Mutating a nanobody against a PqqD family chaperone

The site posed a problem of mixed chemistry. On this PqqD family peptide modification chaperone from Microbacteriaceae, hydrophobic helix residues lay among charged and amide side chains, next to a short strand. A binder had to cover the nonpolar surface while replacing the hydrogen bonds that buried polar groups would otherwise make with water.

Target sequence: MPHTYHLADDVRFTEVNHGGVLLSRRAGQYRQVNASGTRILRLLVDGEPVDGIVEHLQKLYPDVDAAQITRDLHQLLDDLAAEGVLVRV

Starting nanobody: QVQLVESGGGLVQAGDSLRLSCAASGLTFGIYSMGWFRQAPGREREFVASINLDGRTTYGTDSVKGRFAISRDNAKNTMYLQMNSLKPEDTAVYYCAAIGLFNGDGNPAYWGQGTQVTVSS

A model of the two together, with the target as the first chain:
């Protein structure tokens, strides 16, 4: 069953040189991602399901085991959701 | 199941040296940037040092840079922190961290449980 996320209403996402910053007023803190993490967030905001993002990342990182890509992606998403930055749909 | 296990902490005197180790499992160690963080009682966790997959290093302050040396041995899936000329202000729990493929250096994806370092006067 495909699922996706969207940014929580109180979160602003700002792209910076080679990365991005997420600011959550409710959580009272900010979170940094690198350039690849920024691309993931844009794809999520555009409605791309997680499985499609995994496939895209496998093309970007052909020498990295797909299981590691998936694990790191889900770890990022779970952490952001636990922090109230993302909401699972 | 990523696991990061720190060792080598303990109680020492000011001026002494300690070497911390971080054994990693459940990941392809050689492709991760790795780091050390520390947290003293009543303070926020702070960045100490990191080492990328190419072996390039970054240190949190000039004081740490002159006294601490981070290194890695990819064949053993192990990262190290050599701590020399230890001072009482170095007293903290030291954490091993793996930065992950998508995270900024300040937000590691995986953390160890920590090892206590105590430096007495």
């Amino acid at each position: 069953m495909p699922h996706t996320y969207h940014l929580a209403d109180d979160v602003r996402f700002t792209e910076v040189n080679h990365g991005g910053v997420l600011l959550s007023r409710r959580a009272g803190q900010y979170r940094q991602v690198n350039a690849s993490g920024t691309r993931i967030l844009r794809l999520l905001v555009d409605g791309e399901p997680v499985d499609g993002i995994v496939e895209h990342l496998q093309k970007l990182y052909p020498d990295v085991d797909a299981a590691q890509i998936t694990r790191d992606l889900h770890q990022l998403l779970d952490d952001l959701a636990a922090e109230g930055v993302l909401v699972r749909v | 199941q990523v696991q990061l296990v720190e060792s080598g902490g303990g109680l020492v005197q000011a001026g002494d040296s300690l070497r911390l180790s971080c054994a990693a499992s459940g990941l392809t160690f050689g492709i991760y940037s790795m780091g050390w963080f520390r947290q003293a009682p009543g303070r926020e966790r702070e960045f100490v040092a990191s080492i990328n997959l190419d072996g390039r290093t970054t240190y949190g302050t000039d004081s740490v840079k002159g006294r601490f040396a981070i290194s890695r041995d990819n064949a053993k899936n192990t990262m190290y922190l050599q701590m020399n000329s230890l001072k009482p202000e170095d007293t903290a729990v030291y954490y091993c961290a793996a930065i992950g493929l998508f995270n900024g250096d300040g937000n590691p994806a995986y953390w160890g449980q920590g090892t206590q370092v105590t430096v007495s006067s």

Residues were numbered sequentially along each chain, without an antibody numbering scheme. All structures and effects were computed, and none was checked by experiment. Each round mutated the template, meaning the best design up to that point, and was compared with it.

Round 1. Gly26→Glu placed an acid in the nanobody's CDR1, where the glycine backbone had hydrogen-bonded to target Arg71. The predicted effect was negative. No reliable binding pose emerged, despite the apparent charge match with arginine. The loop may have depended on a backbone shape that glycine adopts more easily than other residues.

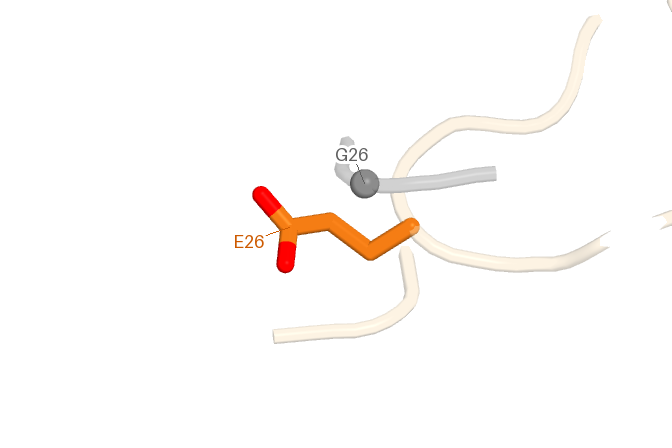
Gly26→Glu, with the old side chain gray and the new one orange; target residues are blue in the close-ups, but none is near enough to appear here. Each close-up shows one of several predicted models, with close polar atoms joined by dashes; the description keeps to bonds found in a majority of the models.

Round 2. Gly100→Lys + Asn107→Trp enlarged two CDR3 residues. Gly100 had grazed target Asp72, while Asn107 had rested against target Arg31 and hydrogen-bonded to the backbone of Gln32. The pair ranked worse and could not be placed confidently on the target. Crowding at position 100 or loss of the asparagine's bond could each have been responsible.

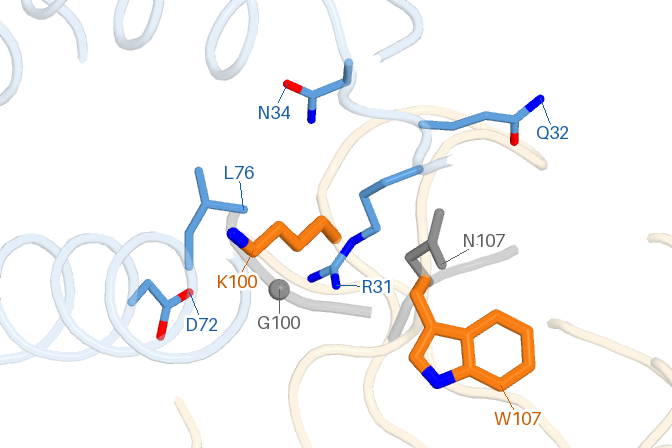
Gly100→Lys + Asn107→Trp overlaid on the template's pose, with target Arg31, Gln32, Asn34, Asp72 and Leu76.

Round 3. Thr28→Phe replaced a CDR1 residue that had hydrogen-bonded to target Gln68. Predicted affinity was lower, and the pose became uncertain. A large ring with no hydrogen-bonding group was probably a poor partner for the glutamine amide.

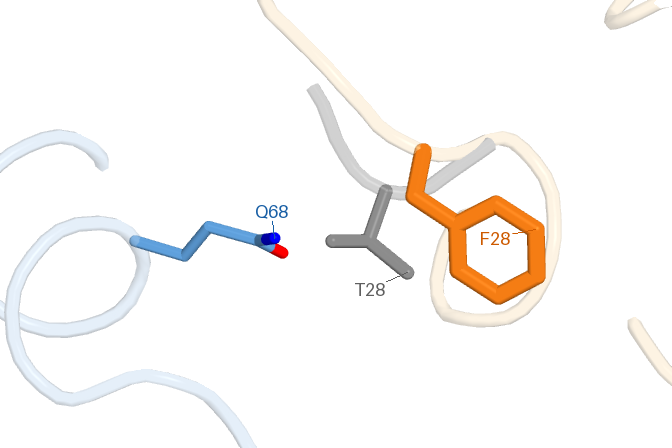
Thr28→Phe overlaid on the template's pose, beside target Gln68.

Round 4. Tyr32→Ala + Ala109→Ser removed a CDR1 ring that had packed against and hydrogen-bonded to target Asp72, and added a hydroxyl to a CDR3 residue that had only brushed target Gln75 and Asp79. The result was a predicted loss. With no dependable pose and two changes at once, the cause could not be assigned to either mutation.

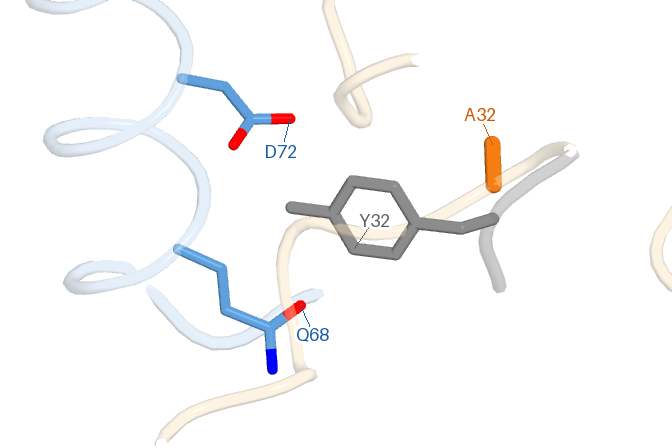
Tyr32→Ala overlaid on the template's pose, with target Gln68 and Asp72.

Round 5. Leu27→Asn + Asn103→Gln altered two residues with only glancing contacts. Leu27 in CDR1 had lain near target Gln68 and Arg71, and Asn103 in CDR3 near target Arg31 through Asn34 and Leu76. This variant ranked worse, with its position on the target unresolved. Such faint contacts did not explain the result, although either residue may have helped shape its own loop.

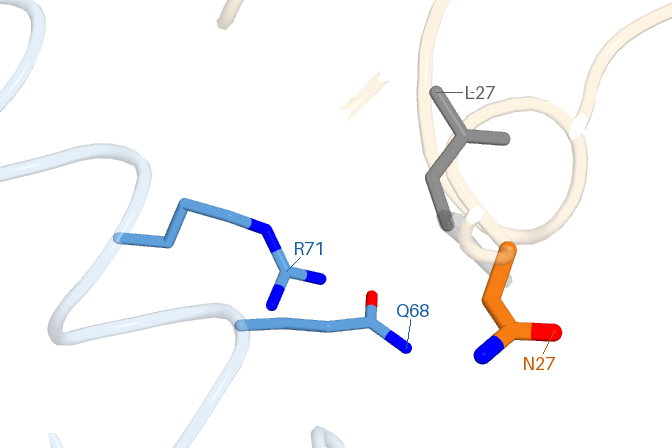
Leu27→Asn overlaid on the template's pose, near target Gln68 and Arg71.

Round 6. Gly26→Arg + Tyr32→Trp changed the CDR1 residues that had hydrogen-bonded to target Arg71 and Asp72, respectively. The predicted effect was negative, and no credible complex was obtained. Designs with either charge at position 26 had now lost, consistent with a preference for glycine, but the bulkier ring at position 32 could also have interfered.

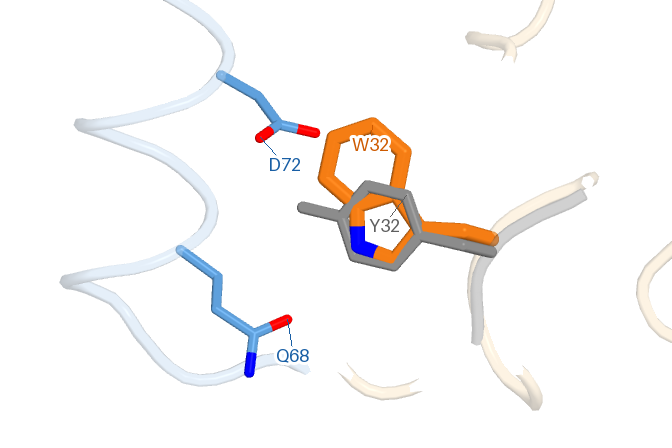
Tyr32→Trp overlaid on the template's pose, with target Gln68 and Asp72.

Round 7. Leu101→Glu + Phe102→Tyr made the middle of CDR3 more polar. Leu101 had packed against target Ile69 and Asp72, with backbone hydrogen bonds to Asn34 and Asp72. Phe102 had nestled among target Ser36, Ile40, Leu57, Asp72 and Leu73, its backbone bonded to that of Asn34. Predicted affinity fell, and no trustworthy pose remained. The glutamate may have been repelled by Asp72, and the tyrosine hydroxyl may have lacked a partner in the largely nonpolar pocket.

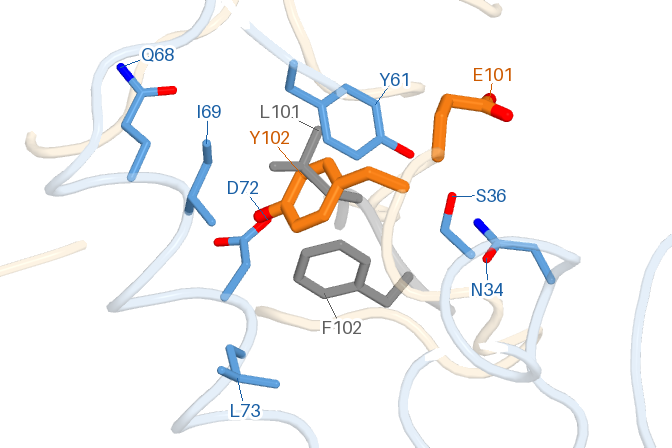
Leu101→Glu + Phe102→Tyr overlaid on the template's pose, with target residues including Asn34, Ser36, Ile69, Asp72 and Leu73.

Round 8. Gly100→Tyr put a ring on the CDR3 glycine that had skimmed target Asp72. The mutant ranked worse and had no well-defined pose. Because this change stood alone, it suggested that the position offered little room or needed glycine's flexibility. The starting nanobody remained the template.

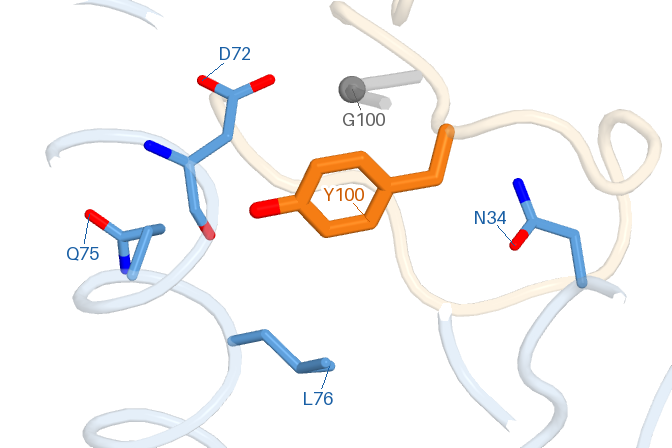
Gly100→Tyr overlaid on the template's pose, with target Asn34, Asp72, Gln75 and Leu76.

Round 9. Ile31→Gln + Gly106→His changed a CDR1 residue that had packed against target Val64 and a CDR3 residue in marginal contact with target Gln32. Together they gave a predicted gain and defined the new template. Gln31 still lay against Val64, whereas His106 made no lasting contact with the target. An amide may have suited the edge of the site better than isoleucine, but the contacts offered no clear explanation, and neither mutation was tested alone.

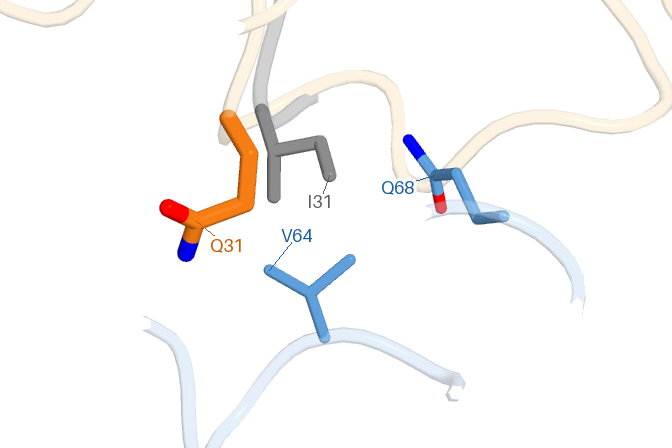
Ile31→Gln, with target Val64 and Gln68.

Round 10. Tyr32→Ala + His106→Arg truncated the CDR1 tyrosine, which in this template packed against and hydrogen-bonded to both target Gln68 and Asp72, and replaced the CDR3 histidine, which had no steady partner. Predicted affinity was higher, and both mutations were carried forward. Neither new residue touched the target consistently, so direct contacts did not account for the gain. The tyrosine was dispensable here, which suggested that the loss in round 4 had come from Ala109→Ser or depended on the surrounding sequence.

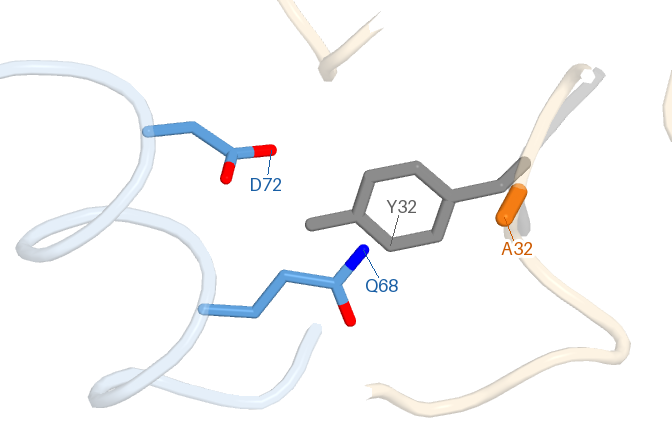
Tyr32→Ala, with target Gln68 and Asp72.

Round 11. Leu101→Glu was made on its own. The CDR3 leucine now packed against target Val64, Gln68, Ile69 and Asp72, and its backbone still bonded to Asn34 and Asp72. The predicted loss was large, and the complex could no longer be modelled with confidence. A carboxylate beside Asp72 and two nonpolar side chains would probably have suffered both repulsion and the cost of shedding water.

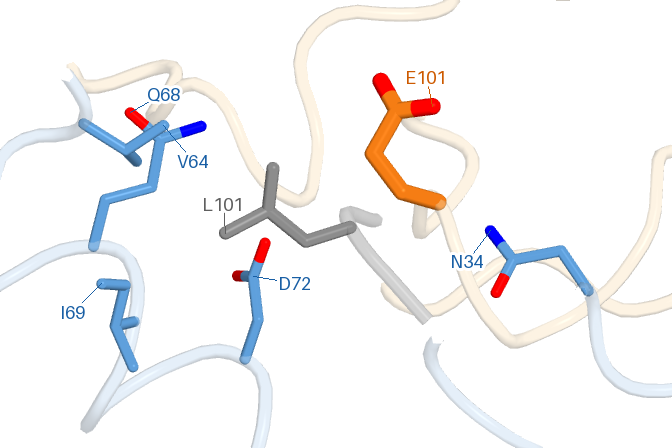
Leu101→Glu overlaid on the template's pose, with target Asn34, Val64, Gln68, Ile69 and Asp72.

Round 12. Leu101→Val shortened the same side chain, which had reached target Val64 and Ile69, while keeping it hydrophobic. The design ranked far worse and yielded no reliable pose. Hydrophobicity alone was therefore insufficient. Valine probably fell short of the patch, and its branching close to the backbone may have disturbed the hydrogen bonds there.

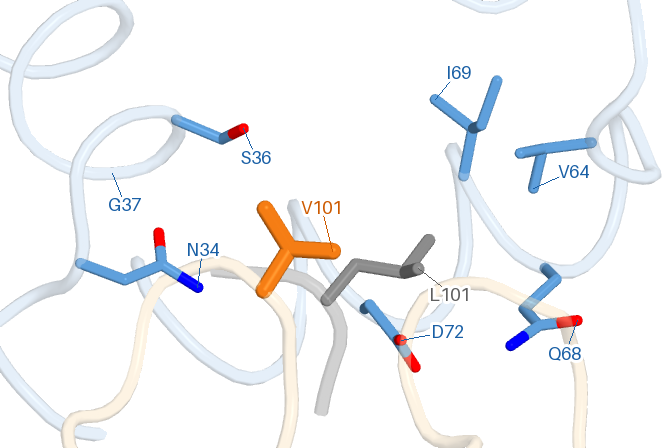
Leu101→Val overlaid on the template's pose, with target residues including Asn34, Val64, Ile69 and Asp72.

Round 13. Thr28→Met + Leu101→Arg replaced CDR1's hydrogen-bond partner for target Gln68 and the CDR3 leucine that had covered target Val64, Gln68, Ile69 and Asp72. The predicted effect was strongly negative. Met28 only grazed Gln68. Arg101 kept the backbone bond to Asn34 and lay against Asp72 in a salt bridge, but lost the packing on Val64, Gln68 and Ile69. Elsewhere, nanobody Asn107 gained contact with target Gln32, while nanobody Tyr110 lost its hydrogen bond and packing with Asp72. The salt bridge apparently could not make up for these losses, although the share due to each mutation was unknown.

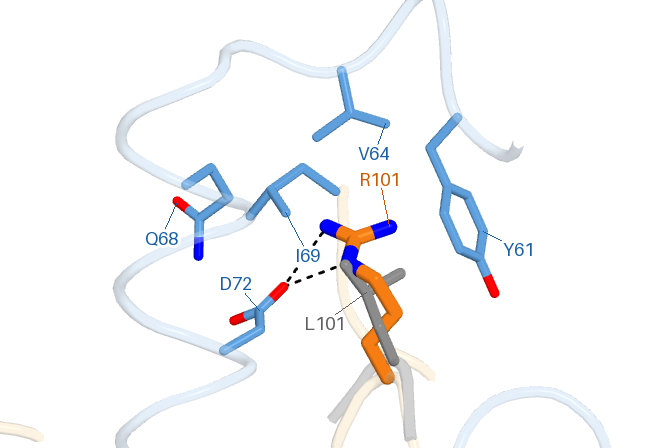
Leu101→Arg, with target Tyr61, Val64, Gln68, Ile69 and Asp72.

Round 14. Gly104→Ser added a small side chain to a CDR3 residue whose backbone had hydrogen-bonded to the backbone of target Gln32. This design ranked better and became the template. Ser104 packed against target Gln32 and Val33, although the earlier backbone bond was no longer seen. A closer fit along the strand probably outweighed that bond.

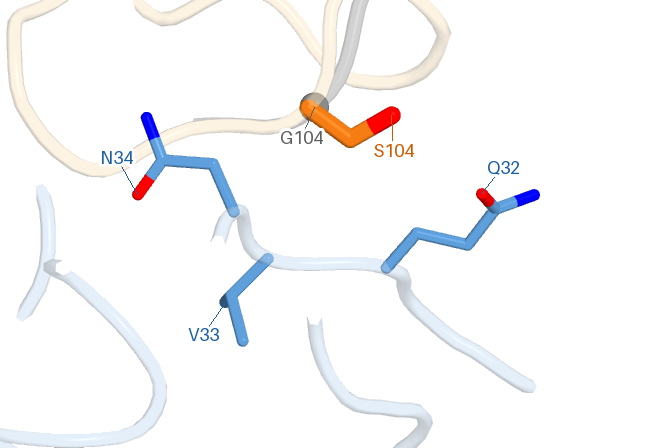
Gly104→Ser, with target Gln32, Val33 and Asn34.

Round 15. Gly100→Ser + Leu101→Val changed adjacent CDR3 residues. The glycine had lightly touched target Asn34 and Asp72, and the leucine had held its backbone bonds to both while packing against Val64, Gln68, Ile69 and Asp72. Predicted affinity was much lower, with no convincing pose. Valine alone had caused a large predicted loss in round 12, so the round showed only that serine did not rescue it.

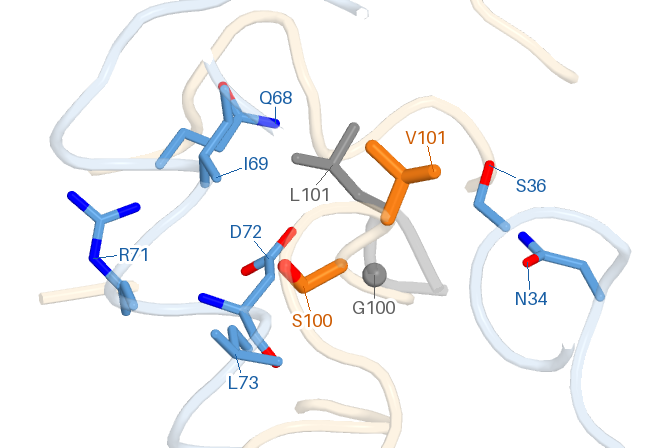
Gly100→Ser + Leu101→Val overlaid on the template's pose, with target residues including Asn34, Ile69, Arg71 and Asp72.

Round 16. Gly100→His changed only the CDR3 glycine bordering target Asn34 and Asp72. A large predicted loss followed, and the binding pose was indeterminate. As with tyrosine, the ring may have crowded the interface or displaced the neighboring Leu101 and Phe102.

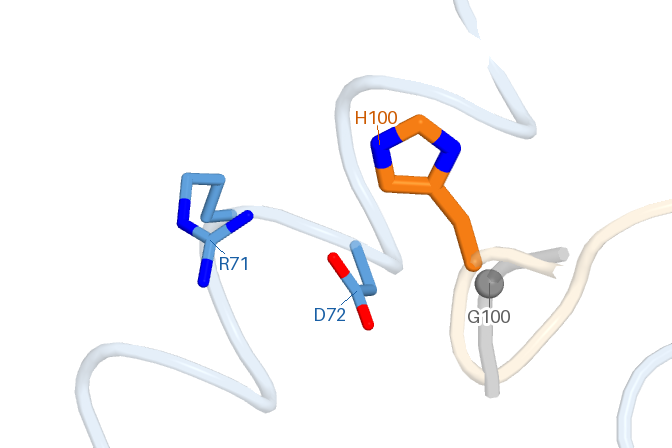
Gly100→His, with target Arg71 and Asp72.

The best design was the template from round 14, carrying Ile31→Gln + Tyr32→Ala + Gly104→Ser + Gly106→Arg relative to the start. It ranked far better than the starting nanobody, and its predicted interface was moderately confident.

Final nanobody: QVQLVESGGGLVQAGDSLRLSCAASGLTFGQASMGWFRQAPGREREFVASINLDGRTTYGTDSVKGRFAISRDNAKNTMYLQMNSLKPEDTAVYYCAAIGLFNSDRNPAYWGQGTQVTVSS

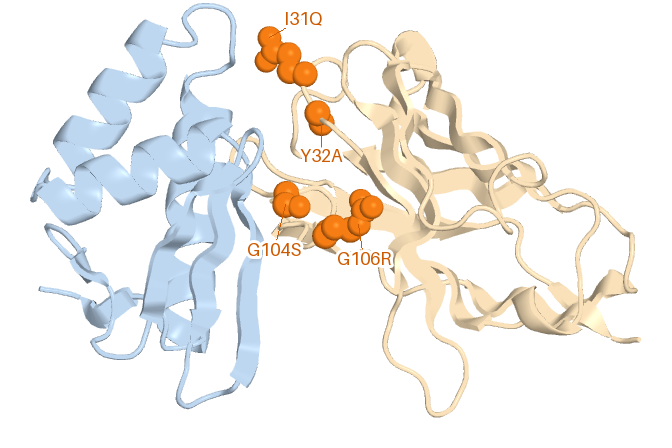
The whole final complex, with the target pale blue, the nanobody pale orange and the side chains that differ from the start as orange spheres.

The predictions favored an interface carried mainly by CDR3. Position 101 called for leucine, whose length and nonpolar tip suited target Val64 and Ile69 while its backbone bonded to Asn34 and Asp72. Phe102 supplied a nonpolar ring among target Ile40, Leu57 and Leu73, although it was never varied alone. Polar residues lined the target strand: Asn103 made a backbone bond to Asn34, the small Ser104 fitted against Gln32 and Val33, and Asn107 packed against Arg31 and bonded to the Gln32 backbone. Tyr110 lay against target Arg71, Asp72 and Gln75 and hydrogen-bonded to the aspartate.

In CDR1, the favored design used the polar Gln31, which in the final model bonded to the backbone of target Asp63, and needed no ring at position 32. The predictions also favored keeping glycine at nanobody positions 26 and 100 and threonine at 28. They argued most strongly against a charged or shortened side chain at 101 and a bulky one at 100, and no attempt that placed an opposite charge near target Arg71 or Asp72 produced a predicted gain.